# Side-chain replacements in a minibinder against Cas6/Cse3/CasE

The target was the type I-E CRISPR-associated protein Cas6/Cse3/CasE from Actinomycetes.

Target sequence: MFLTRIEVDPMRRKARQLLADPQAMHACVMRACAADESASAEGRVLWRVDQDANRIMLYMVSPWSPHAEELQSQIGWSEGAAVQTADYEPFLKKLHPGQTYAFRLTANPTHVVTEENGAKRRFGHVTEAQQRQWLLDRCEANGFRIRTSDGRGDEPITELVTRDRTIKTFRRKGRPVTITVASFSGALEIMDADLLRSALTNGIGRAKAYGCGLLTLAR

Starting binder sequence: MKKIRVFDLGSLNGESGTNRYVFEIEIDDKIIEVNAYLDSDEDWEKAIIEVYTDDEELKELSEKIAKRALEIQIKTAERILEFLFQ

A model of the two together, with the target as the first chain:
Amino acid sequence: MFLTRIEVDPMRRKARQLLADPQAMHACVMRACAADESASAEGRVLWRVDQDANRIMLYMVSPWSPHAEELQSQIGWSEGAAVQTADYEPFLKKLHPGQTYAFRLTANPTHVVTEENGAKRRFGHVTEAQQRQWLLDRCEANGFRIRTSDGRGDEPITELVTRDRTIKTFRRKGRPVTITVASFSGALEIMDADLLRSALTNGIGRAKAYGCGLLTLAR
Amino acid sequence: MKKIRVFDLGSLNGESGTNRYVFEIEIDDKIIEVNAYLDSDEDWEKAIIEVYTDDEELKELSEKIAKRALEIQIKTAERILEFLFQ
């Protein structure tokens, strides 16, 4: 597994096009990661765009090292090393219960409703409370818990920050696609390293083709 | 018991090079706006915190929450396994 980052130059027309259209970005990411013509790599690539005050970063997790020259030429800065790829496996092997990390996750929180006719339909969670609970319900299955800190008195404060709650609408093969997106940051403790390793490489939740589900850790 | 939720409303690079981070903190149905100003993300502990409330207990609690939230946002923006990219 490989972890890649690129600083995106938003003054480039191609970069702006890809940043505005998750389907177009998906196509770009898949081309960059298609060193092997096997379809088995499909659905194994995670990506996320982080837009912060001073920079825009594209992160990718992939089974093969991406084509760095293509990414650089399309969306990177013309000077310097805009694309960096690292072997993710040494870090993944070091994961151990009891370790703590800061984390970030952009996700597509959804729920399924069974209609009277027995049909199942999927809807996005639209409130922050629903989106927050969606994440909290999935921590154990993904091998972590969100940390708490001391509050006032005996009320613990969950170390979780929500950002960029939005609804994205775009087209795929001429049809409209709508996804509900929320970004989470926080502090986690590892409870099961195998489950967390799987979460880091396979992603959390749906809409992975559209930049959701990539969990990243920081210190 | 208080229910506390923290929202990051974004960050802006200021004209003088001072970064501004904006949080919204919900404490028991009250919404408290907080600005954090700092000259360098490496010095997040020195951020100047402005809390927009007249309740002194909520002000103190909101300052504590905002400093921790700021640390989290800076680390997750700038410190994603930096040593892997050496």
């Amino acid at each position: 597994m490989f972890l890649t980052r690129i600083e995106v130059d938003p003054m480039r027309r191609k970069a702006r096009q890809l940043l505005a259209d998750p389907q177009a970005m998906h196509a770009c990411v898949m081309r960059a990661c298609a060193a092997d013509e096997s379809a088995s790599a499909e659905g194994r690539v995670l990506w996320r765009v982080d837009q912060d005050a001073n920079r825009i970063m594209l992160y990718m997790v992939s089974p093969w090292s991406p084509h760095a020259e293509e990414l650089q030429s399309q969306i990177g800065w013309s000077e310097g090393a805009a694309v960096q790829t690292a072997d993710y496996e040494p870090f993944l092997k070091k994961l151990h219960p009891g370790q703590t990390y800061a984390f970030r996750l952009t996700a597509n929180p959804t729920h399924v409703v069974t209609e009277e006719n027995g049909a199942k339909r999927r809807f996005g969670h639209v409130t922050e409370a629903q989106q927050r609970q969606w994440l909290l319900d999935r921590c154990e299955a993904n091998g972590f818990r969100i940390r708490t800190s001391d509050g006032r008195g005996d009320e613990p404060i969950t170390e979780l920050v929500t950002r960029d709650r939005t609804i994205k609408t775009f087209r795929r093969k001429g049809r409209p696609v709508t996804i509900t997106v929320a970004s989470f940051s926080g502090a986690l403790e590892i409870m099961d390293a195998d489950l967390l390793r799987s979460a880091l490489t396979n992603g959390i939740g749906r809409a992975k083709a559209y930049g959701c589900g990539l969990l990243t850790l920081a210190r | 018991m208080k229910k506390i939720r923290v929202f990051d409303l974004g960050s802006l690079n200021g004209e003088s090079g001072t970064n501004r981070y904006v949080f919204e903190i919900e404490i028991d149905d009250k919404i408290i706006e907080v600005n954090a100003y700092l000259d360098s993300d490496e010095d997040w502990e020195k951020a100047i915190i402005e809390v927009y409330t007249d309740d002194e207990e909520l002000k103190e609690l909101s300052e504590k929450i905002a400093k921790r939230a700021l640390e989290i946002q800076i680390k997750t923006a700038e410190r994603i396994l930096e040593f892997l990219f050496q």

All structures and outcomes here were computed rather than measured, and real binding may differ.

## Trial 1: Leu84→His

Leu84, near the end of the binder's helix, lay against target Tyr88 and Phe91. Introducing Leu84→His decreased the predicted affinity, so the starting sequence remained the working design.

His84 kept target Phe91, exchanged Tyr88 for Leu3 and hydrogen-bonded to the Leu217 backbone. Nearby, binder Ala77 and Ile80 lost their respective contacts with target Arg55 and Thr216. In this setting, the gains apparently did not cover the losses.

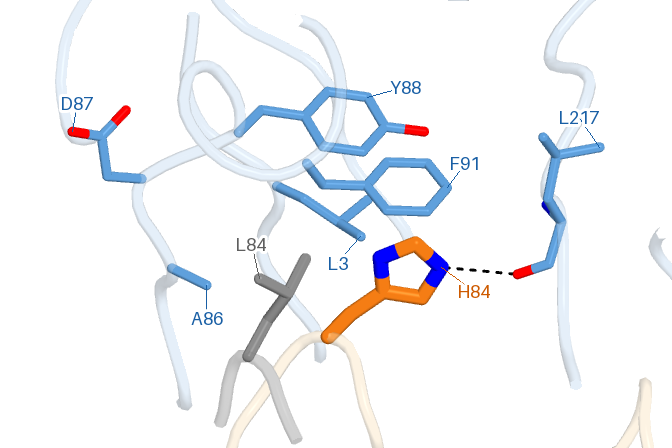
Leu84→His, with the old side chain in gray, the new one in orange and target residues including Leu3, Tyr88, Phe91 and Leu217 in blue. Here and below, any dashes link polar atoms that lie close in one sampled model; the text goes by what most predictions agree on, which may be fewer bonds.

## Trial 2: Arg5→His/Ile80→Glu

Arg5, on the binder's first strand, formed a salt bridge with target Glu128 and touched Arg132. Helical Ile80 rested against target Tyr59 and Thr216. With Arg5→His/Ile80→Glu in place, predicted binding fell, and the pair was dropped.

His5 hydrogen-bonded to target Arg132 but lacked the salt bridge. Glu80 paired with target Arg48 and hydrogen-bonded to Thr216, yet sat near negatively charged Asp50. Either the lost bridge or the cost of burying a carboxylate could have been responsible.

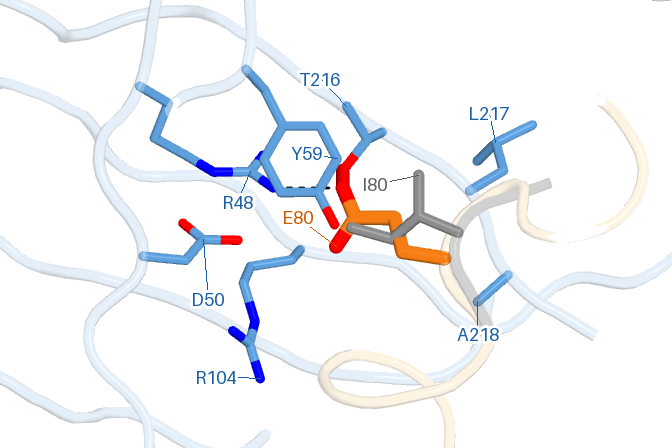
Ile80→Glu beside target Arg48, Asp50, Tyr59 and Thr216.

## Trial 3: Phe7→His

Phe7, on the binder's first strand, leaned against target Glu128. Taken alone, the Phe7→His variant was predicted to bind about as tightly as the working design, which stayed unchanged.

His7 touched target Thr162 instead, suggesting that the phenyl ring's contact was easily replaced.

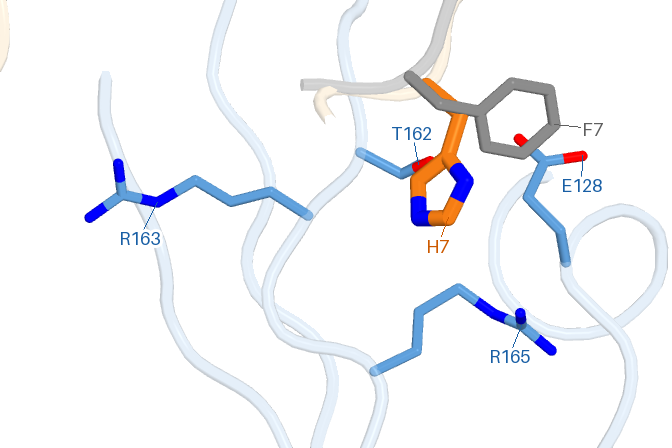
Phe7→His with target Glu128, Thr162, Arg163 and Arg165.

## Trial 4: Thr76→Val

Thr76, in the binder's helix, sat on target strand residues Ala102, Phe103 and Arg104 and hydrogen-bonded to that arginine. Following Thr76→Val, the modelled complex showed improved binding, and this variant became the working design.

Val76 kept the same neighbors without the hydrogen bond, while binder Lys75 gained contact with target Ala102. Valine resembles threonine in shape but has a methyl in place of the hydroxyl, so it was probably cheaper to bury.

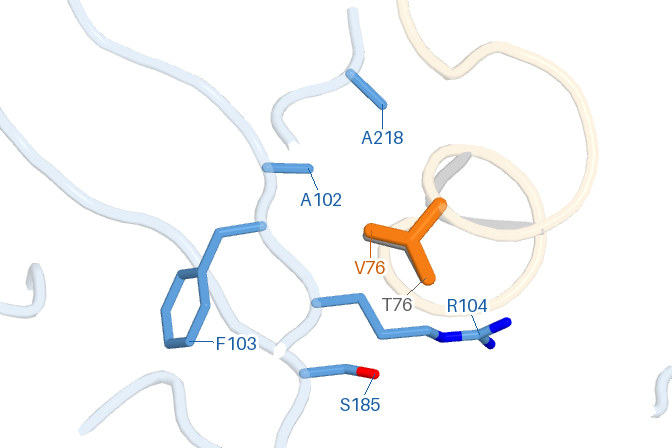
Thr76→Val against target Ala102, Phe103 and Arg104.

## Trial 5: Tyr21→Gln/Ile72→Leu

Tyr21, on the binder's second strand, touched target Ala53, and helical Ile72 covered target Ser185 and Gly186. Edited by Tyr21→Gln/Ile72→Leu, the binder was expected to bind less strongly, and neither replacement was kept.

Gln21 made no lasting contact, and Leu72 shifted to target Gly186 and Ala187. The missing aromatic contact or leucine's different branching might explain the decline.

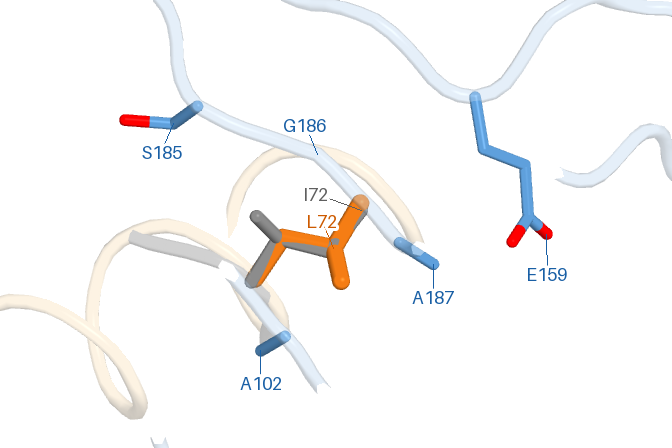
Ile72→Leu over target Ser185, Gly186 and Ala187.

## Trial 6: Val76→Thr/Ala77→Tyr/Arg79→Tyr

Along the binder's helix, Val76 met target Ala102 through Arg104, Ala77 met target Asp52 and Arg55, and Arg79 met target Arg219. Compared with the working design, the binder carrying Val76→Thr/Ala77→Tyr/Arg79→Tyr showed a loss of predicted affinity and was set aside.

Tyr77 hydrogen-bonded to target Arg104 and Arg163, whereas Tyr79 only grazed target Ala218 and Arg219. Thr76 kept its neighbors but reversed an earlier gain, which probably contributed. The tyrosines' own effects could not be separated.

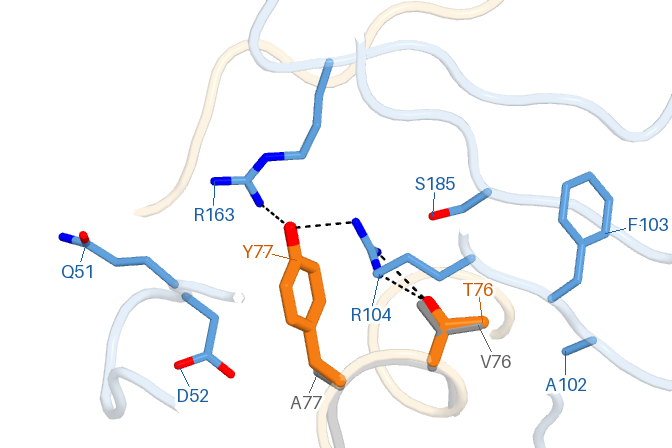
Ala77→Tyr and Val76→Thr near target Asp52, Ala102, Arg104 and Arg163.

## Trial 7: Phe7→Glu/Ile80→Phe/Leu84→His

Binder Phe7 touched target Glu128, Ile80 touched target Tyr59 and Thr216, and Leu84 touched target Phe91. Introducing Phe7→Glu/Ile80→Phe/Leu84→His increased the predicted affinity, and all three entered the working design.

Glu7 formed a salt bridge with target Arg165. Phe80 kept isoleucine's partners and added target Leu3 and Ala218, plausibly covering this largely nonpolar patch more fully. His84 again reached target Leu3 and the Leu217 backbone. Since histidine alone had been unfavorable in the starting design, the other changes may have either offset or accommodated it.

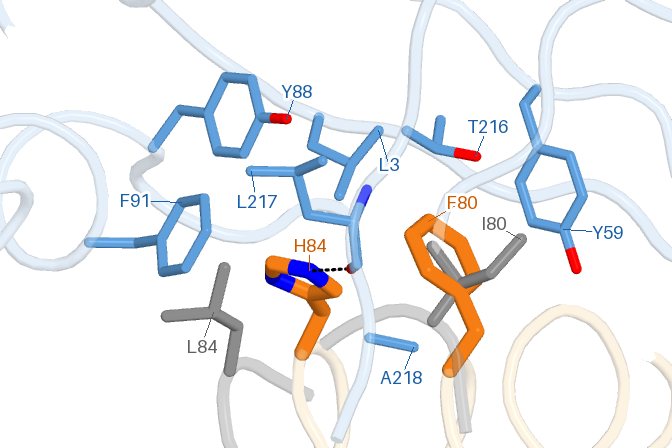
Ile80→Phe and Leu84→His among target Leu3, Tyr59, Phe91, Leu217 and Ala218.

## Trial 8: Glu7→Ala/Asp28→Gly/Leu81→Arg

Binder Glu7 paired with target Arg165, loop residue Asp28 had no stable target partner, and helical Leu81 lay against target Arg55 and Tyr59. With Glu7→Ala/Asp28→Gly/Leu81→Arg in place, computed binding fell sharply, and the set was discarded.

Ala7 lost the salt bridge, and Gly28 remained unengaged. Arg81 made backbone hydrogen bonds to target Arg5 and Tyr59 but brought its charge close to target Arg55. Repulsion, the lost bridge and a more flexible loop were all possible causes.

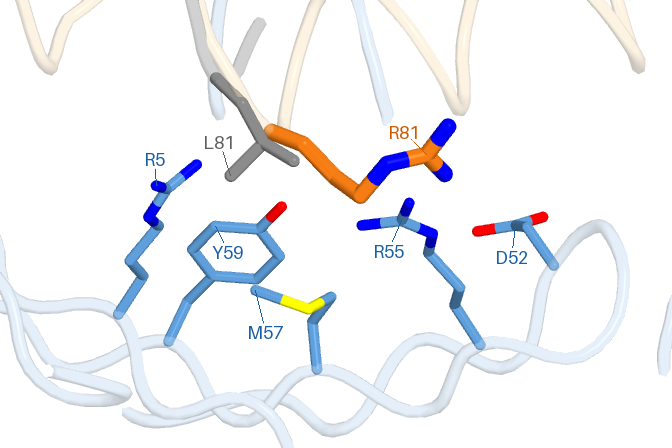
Leu81→Arg beside target Arg5, Arg55, Met57 and Tyr59.

## Trial 9: Ser11→Glu/Asn13→Lys/Val76→Tyr

In a binder loop, Ser11 brushed target Ala53 and Asn13 hydrogen-bonded to that residue's backbone. Val76 sat on target Ala102 through Arg104. Taken as a whole, the Ser11→Glu/Asn13→Lys/Val76→Tyr variant was predicted to bind far less tightly than the working design and was dropped.

Glu11 stayed marginal and Lys13 disengaged. Tyr76 reached further, to target Ala218 and Thr216, hydrogen-bonding to the latter, but binder Lys75 lost target Ala102 and Arg219. The bulky ring may have disturbed the helix's seating, although the loop replacements could also have mattered.

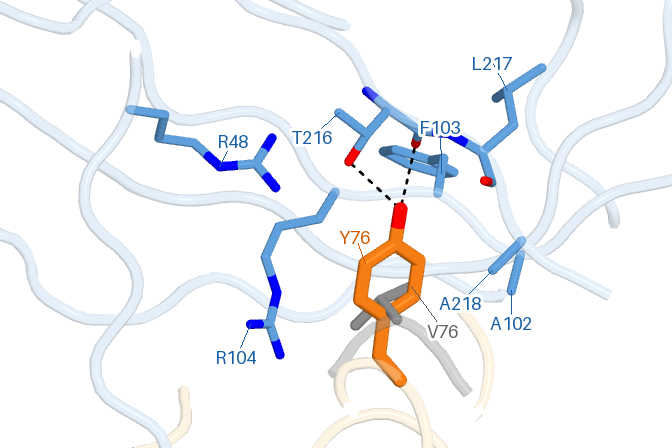
Val76→Tyr with target Ala102, Arg104, Thr216 and Ala218.

## Trial 10: Leu61→Phe/Val76→Gly/Phe85→Trp

In the binder's helix, Leu61 skimmed target Arg152 and Ile157, and Val76 covered target Ala102 through Arg104. Phe85 nestled among target Leu3, Thr4, Arg5, Gln84 and Ala86. Following Leu61→Phe/Val76→Gly/Phe85→Trp, the modelled complex showed greatly impaired binding, so the working design stood.

Phe61 made fuller contact, but Gly76 scarcely reached the target. Trp85 stayed in its site while losing a backbone hydrogen bond to target Gln84. Glycine removes packing and tends to destabilize helices, making it a likely but unproven contributor.

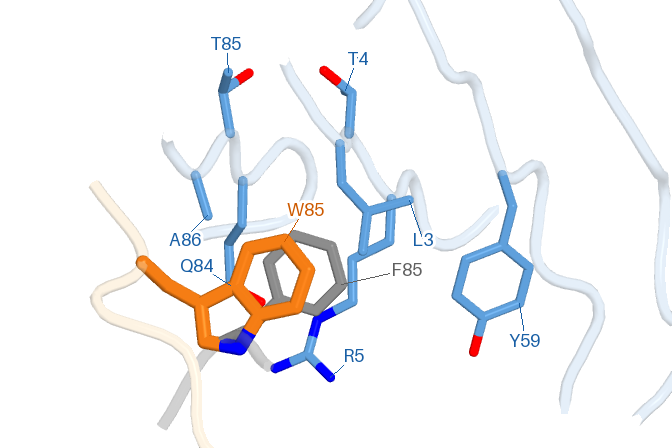
Phe85→Trp among target Leu3, Thr4, Arg5, Gln84 and Ala86.

## Trial 11: Leu58→Phe

Leu58, early in the binder's helix, made only glancing contact with target Arg152. Edited by Leu58→Phe, the binder was expected to bind much less strongly, and leucine was retained.

Phe58 was equally peripheral, so local contacts did not explain the result. Distant binder Phe80 lost target Leu3 and Tyr59, hinting that the larger residue altered how the helix lay.

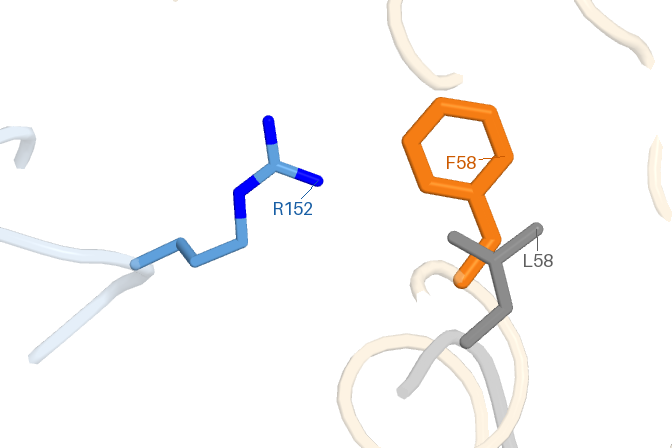
Leu58→Phe near target Arg152.

## Trial 12: Ser11→Thr/Lys64→Arg/His84→Ile

Binder Ser11 lightly touched target Ala53, and helical Lys64 hydrogen-bonded to the target's Asp150 backbone. His84 met target Leu3, Phe91 and the Leu217 backbone. Relative to the working design, the binder carrying Ser11→Thr/Lys64→Arg/His84→Ile lost predicted affinity and was not kept.

Thr11 settled against target Ala53, and Ile84 touched target Leu3, Tyr88 and Phe91. Neither Arg64 nor Ile84 preserved its predecessor's hydrogen bond to the target backbone, which may have outweighed the added packing.

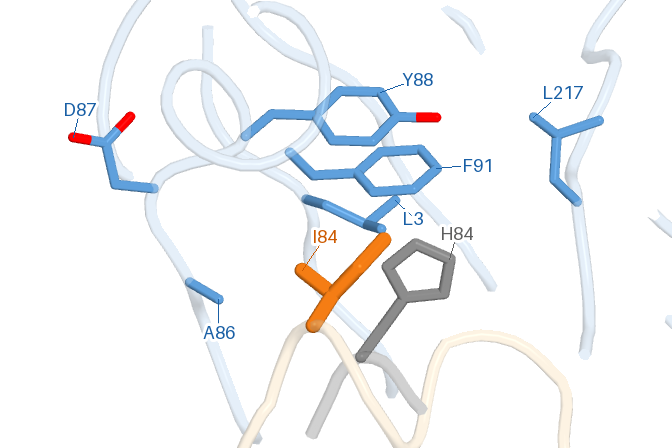
His84→Ile beside target Leu3, Tyr88, Phe91 and Leu217.

## Trial 13: Lys2→Tyr/Ser11→Thr

Lys2, on the binder's first strand, sat near the like charge of target Arg152, while Ser11 brushed target Ala53. Introducing Lys2→Tyr/Ser11→Thr increased the predicted affinity, and both joined the working design.

Tyr2 lay along target Gly151, Glu155, Pro156 and Ile157 and hydrogen-bonded to the Arg152 backbone. Thr11 hydrogen-bonded to target Asn54. Binder Ile4 gained backbone pairing with target Thr162, although Glu7 lost its salt bridge. Exchanging repulsion for aromatic packing plausibly helped, but neither replacement was tested alone.

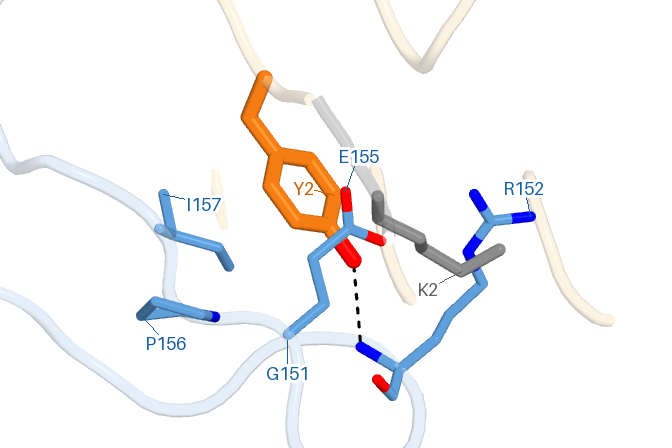
Lys2→Tyr, with the old binder laid onto the new pose, beside target Gly151, Arg152, Glu155, Pro156 and Ile157.

## Trial 14: Met1→Trp/Gln73→Val

The backbone of the binder's N-terminal Met1 hydrogen-bonded to target Glu155, and helical Gln73 hydrogen-bonded to target Ser185. The Met1→Trp/Gln73→Val variant was predicted to bind less tightly than the working design and was set aside.

Trp1 moved to target Arg132, Val73 had no persistent contact, and binder Arg5 lost its salt bridge to target Glu128. These lost polar interactions probably cost more than tryptophan's new contact returned.

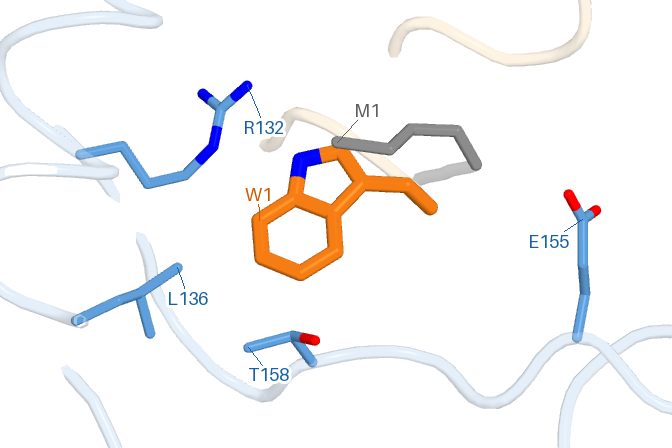
Met1→Trp with target Arg132, Leu136, Glu155 and Thr158.

## Trial 15: Ile4→Tyr/Asp8→Arg/Phe85→Ile

On the binder's first strand, Ile4 touched target Val161 and paired with the Thr162 backbone, while Asp8 lay near target Asp52 and hydrogen-bonded to the Ala53 backbone. Phe85 contacted target Leu3 through Arg5, Gln84 and Ala86. Following Ile4→Tyr/Asp8→Arg/Phe85→Ile, the modelled complex showed severely impaired binding, and the set was rejected.

Tyr4 hydrogen-bonded to target Arg163 but lost the backbone pairing. Arg8 moved to target Asn54, and Ile85 retained only target Gln84. Binder Met1 and Tyr2 also lost hydrogen bonds, suggesting that both the strand and the helix end had loosened.

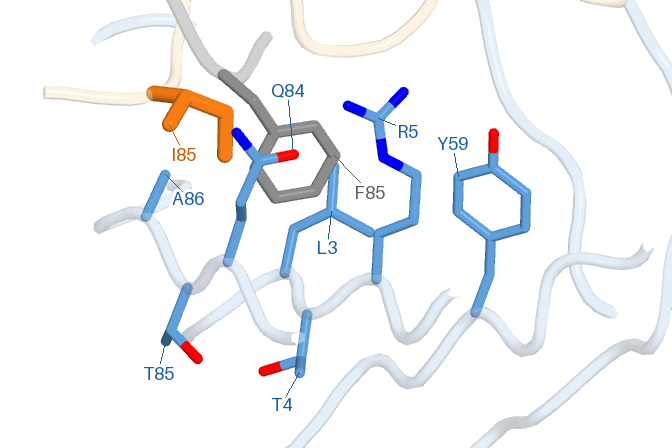
Phe85→Ile among target Leu3, Thr4, Arg5, Gln84 and Ala86.

## The final design

The best design came from trial 13 and was predicted to bind far better than the start. It carried Lys2→Tyr/Phe7→Glu/Ser11→Thr/Thr76→Val/Ile80→Phe/Leu84→His.

Final binder sequence: MYKIRVEDLGTLNGESGTNRYVFEIEIDDKIIEVNAYLDSDEDWEKAIIEVYTDDEELKELSEKIAKRALEIQIKVAERFLEFHFQ

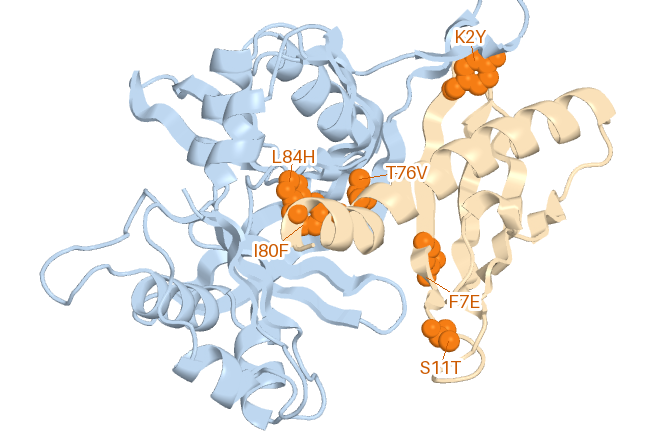
The final complex, with the target in pale blue, the binder in pale orange and side chains that differ from the start as orange spheres.

## What the target wanted from a binder

The predictions favored a helix with closely fitted, mostly nonpolar side chains. Binder position 76 suited a small, branched hydrophobe against target Ala102 through Arg104, and valine there was the only gain isolated by a single replacement. The best design continued this surface with aromatic Phe80, aliphatic Leu81 and aromatic Phe83 and Phe85, around target Leu3, Tyr59 and Phe91. His84 added a hydrogen bond to the target backbone, but appeared in an improved design only alongside other changes.

The predictions also favored a first strand paired with target Thr162 through binder Ile4 and Val6, with an uncharged aromatic at position 2. Polar support came from binder Arg5, Thr11, Lys64, Arg68 and Gln73, which reached target Glu128, Asn54, Asp150, Glu159 and Ser185, respectively.

The clearest predicted change to avoid was phenylalanine at binder position 58. Designs also fared worse with glycine or tyrosine at 76, glutamate at 80, arginine at 81, or isoleucine or tryptophan at 85, although each came with other replacements. New hydrogen bonds appeared in many weaker variants, so the predictions seemed to favor added contacts only when the existing fit was largely preserved.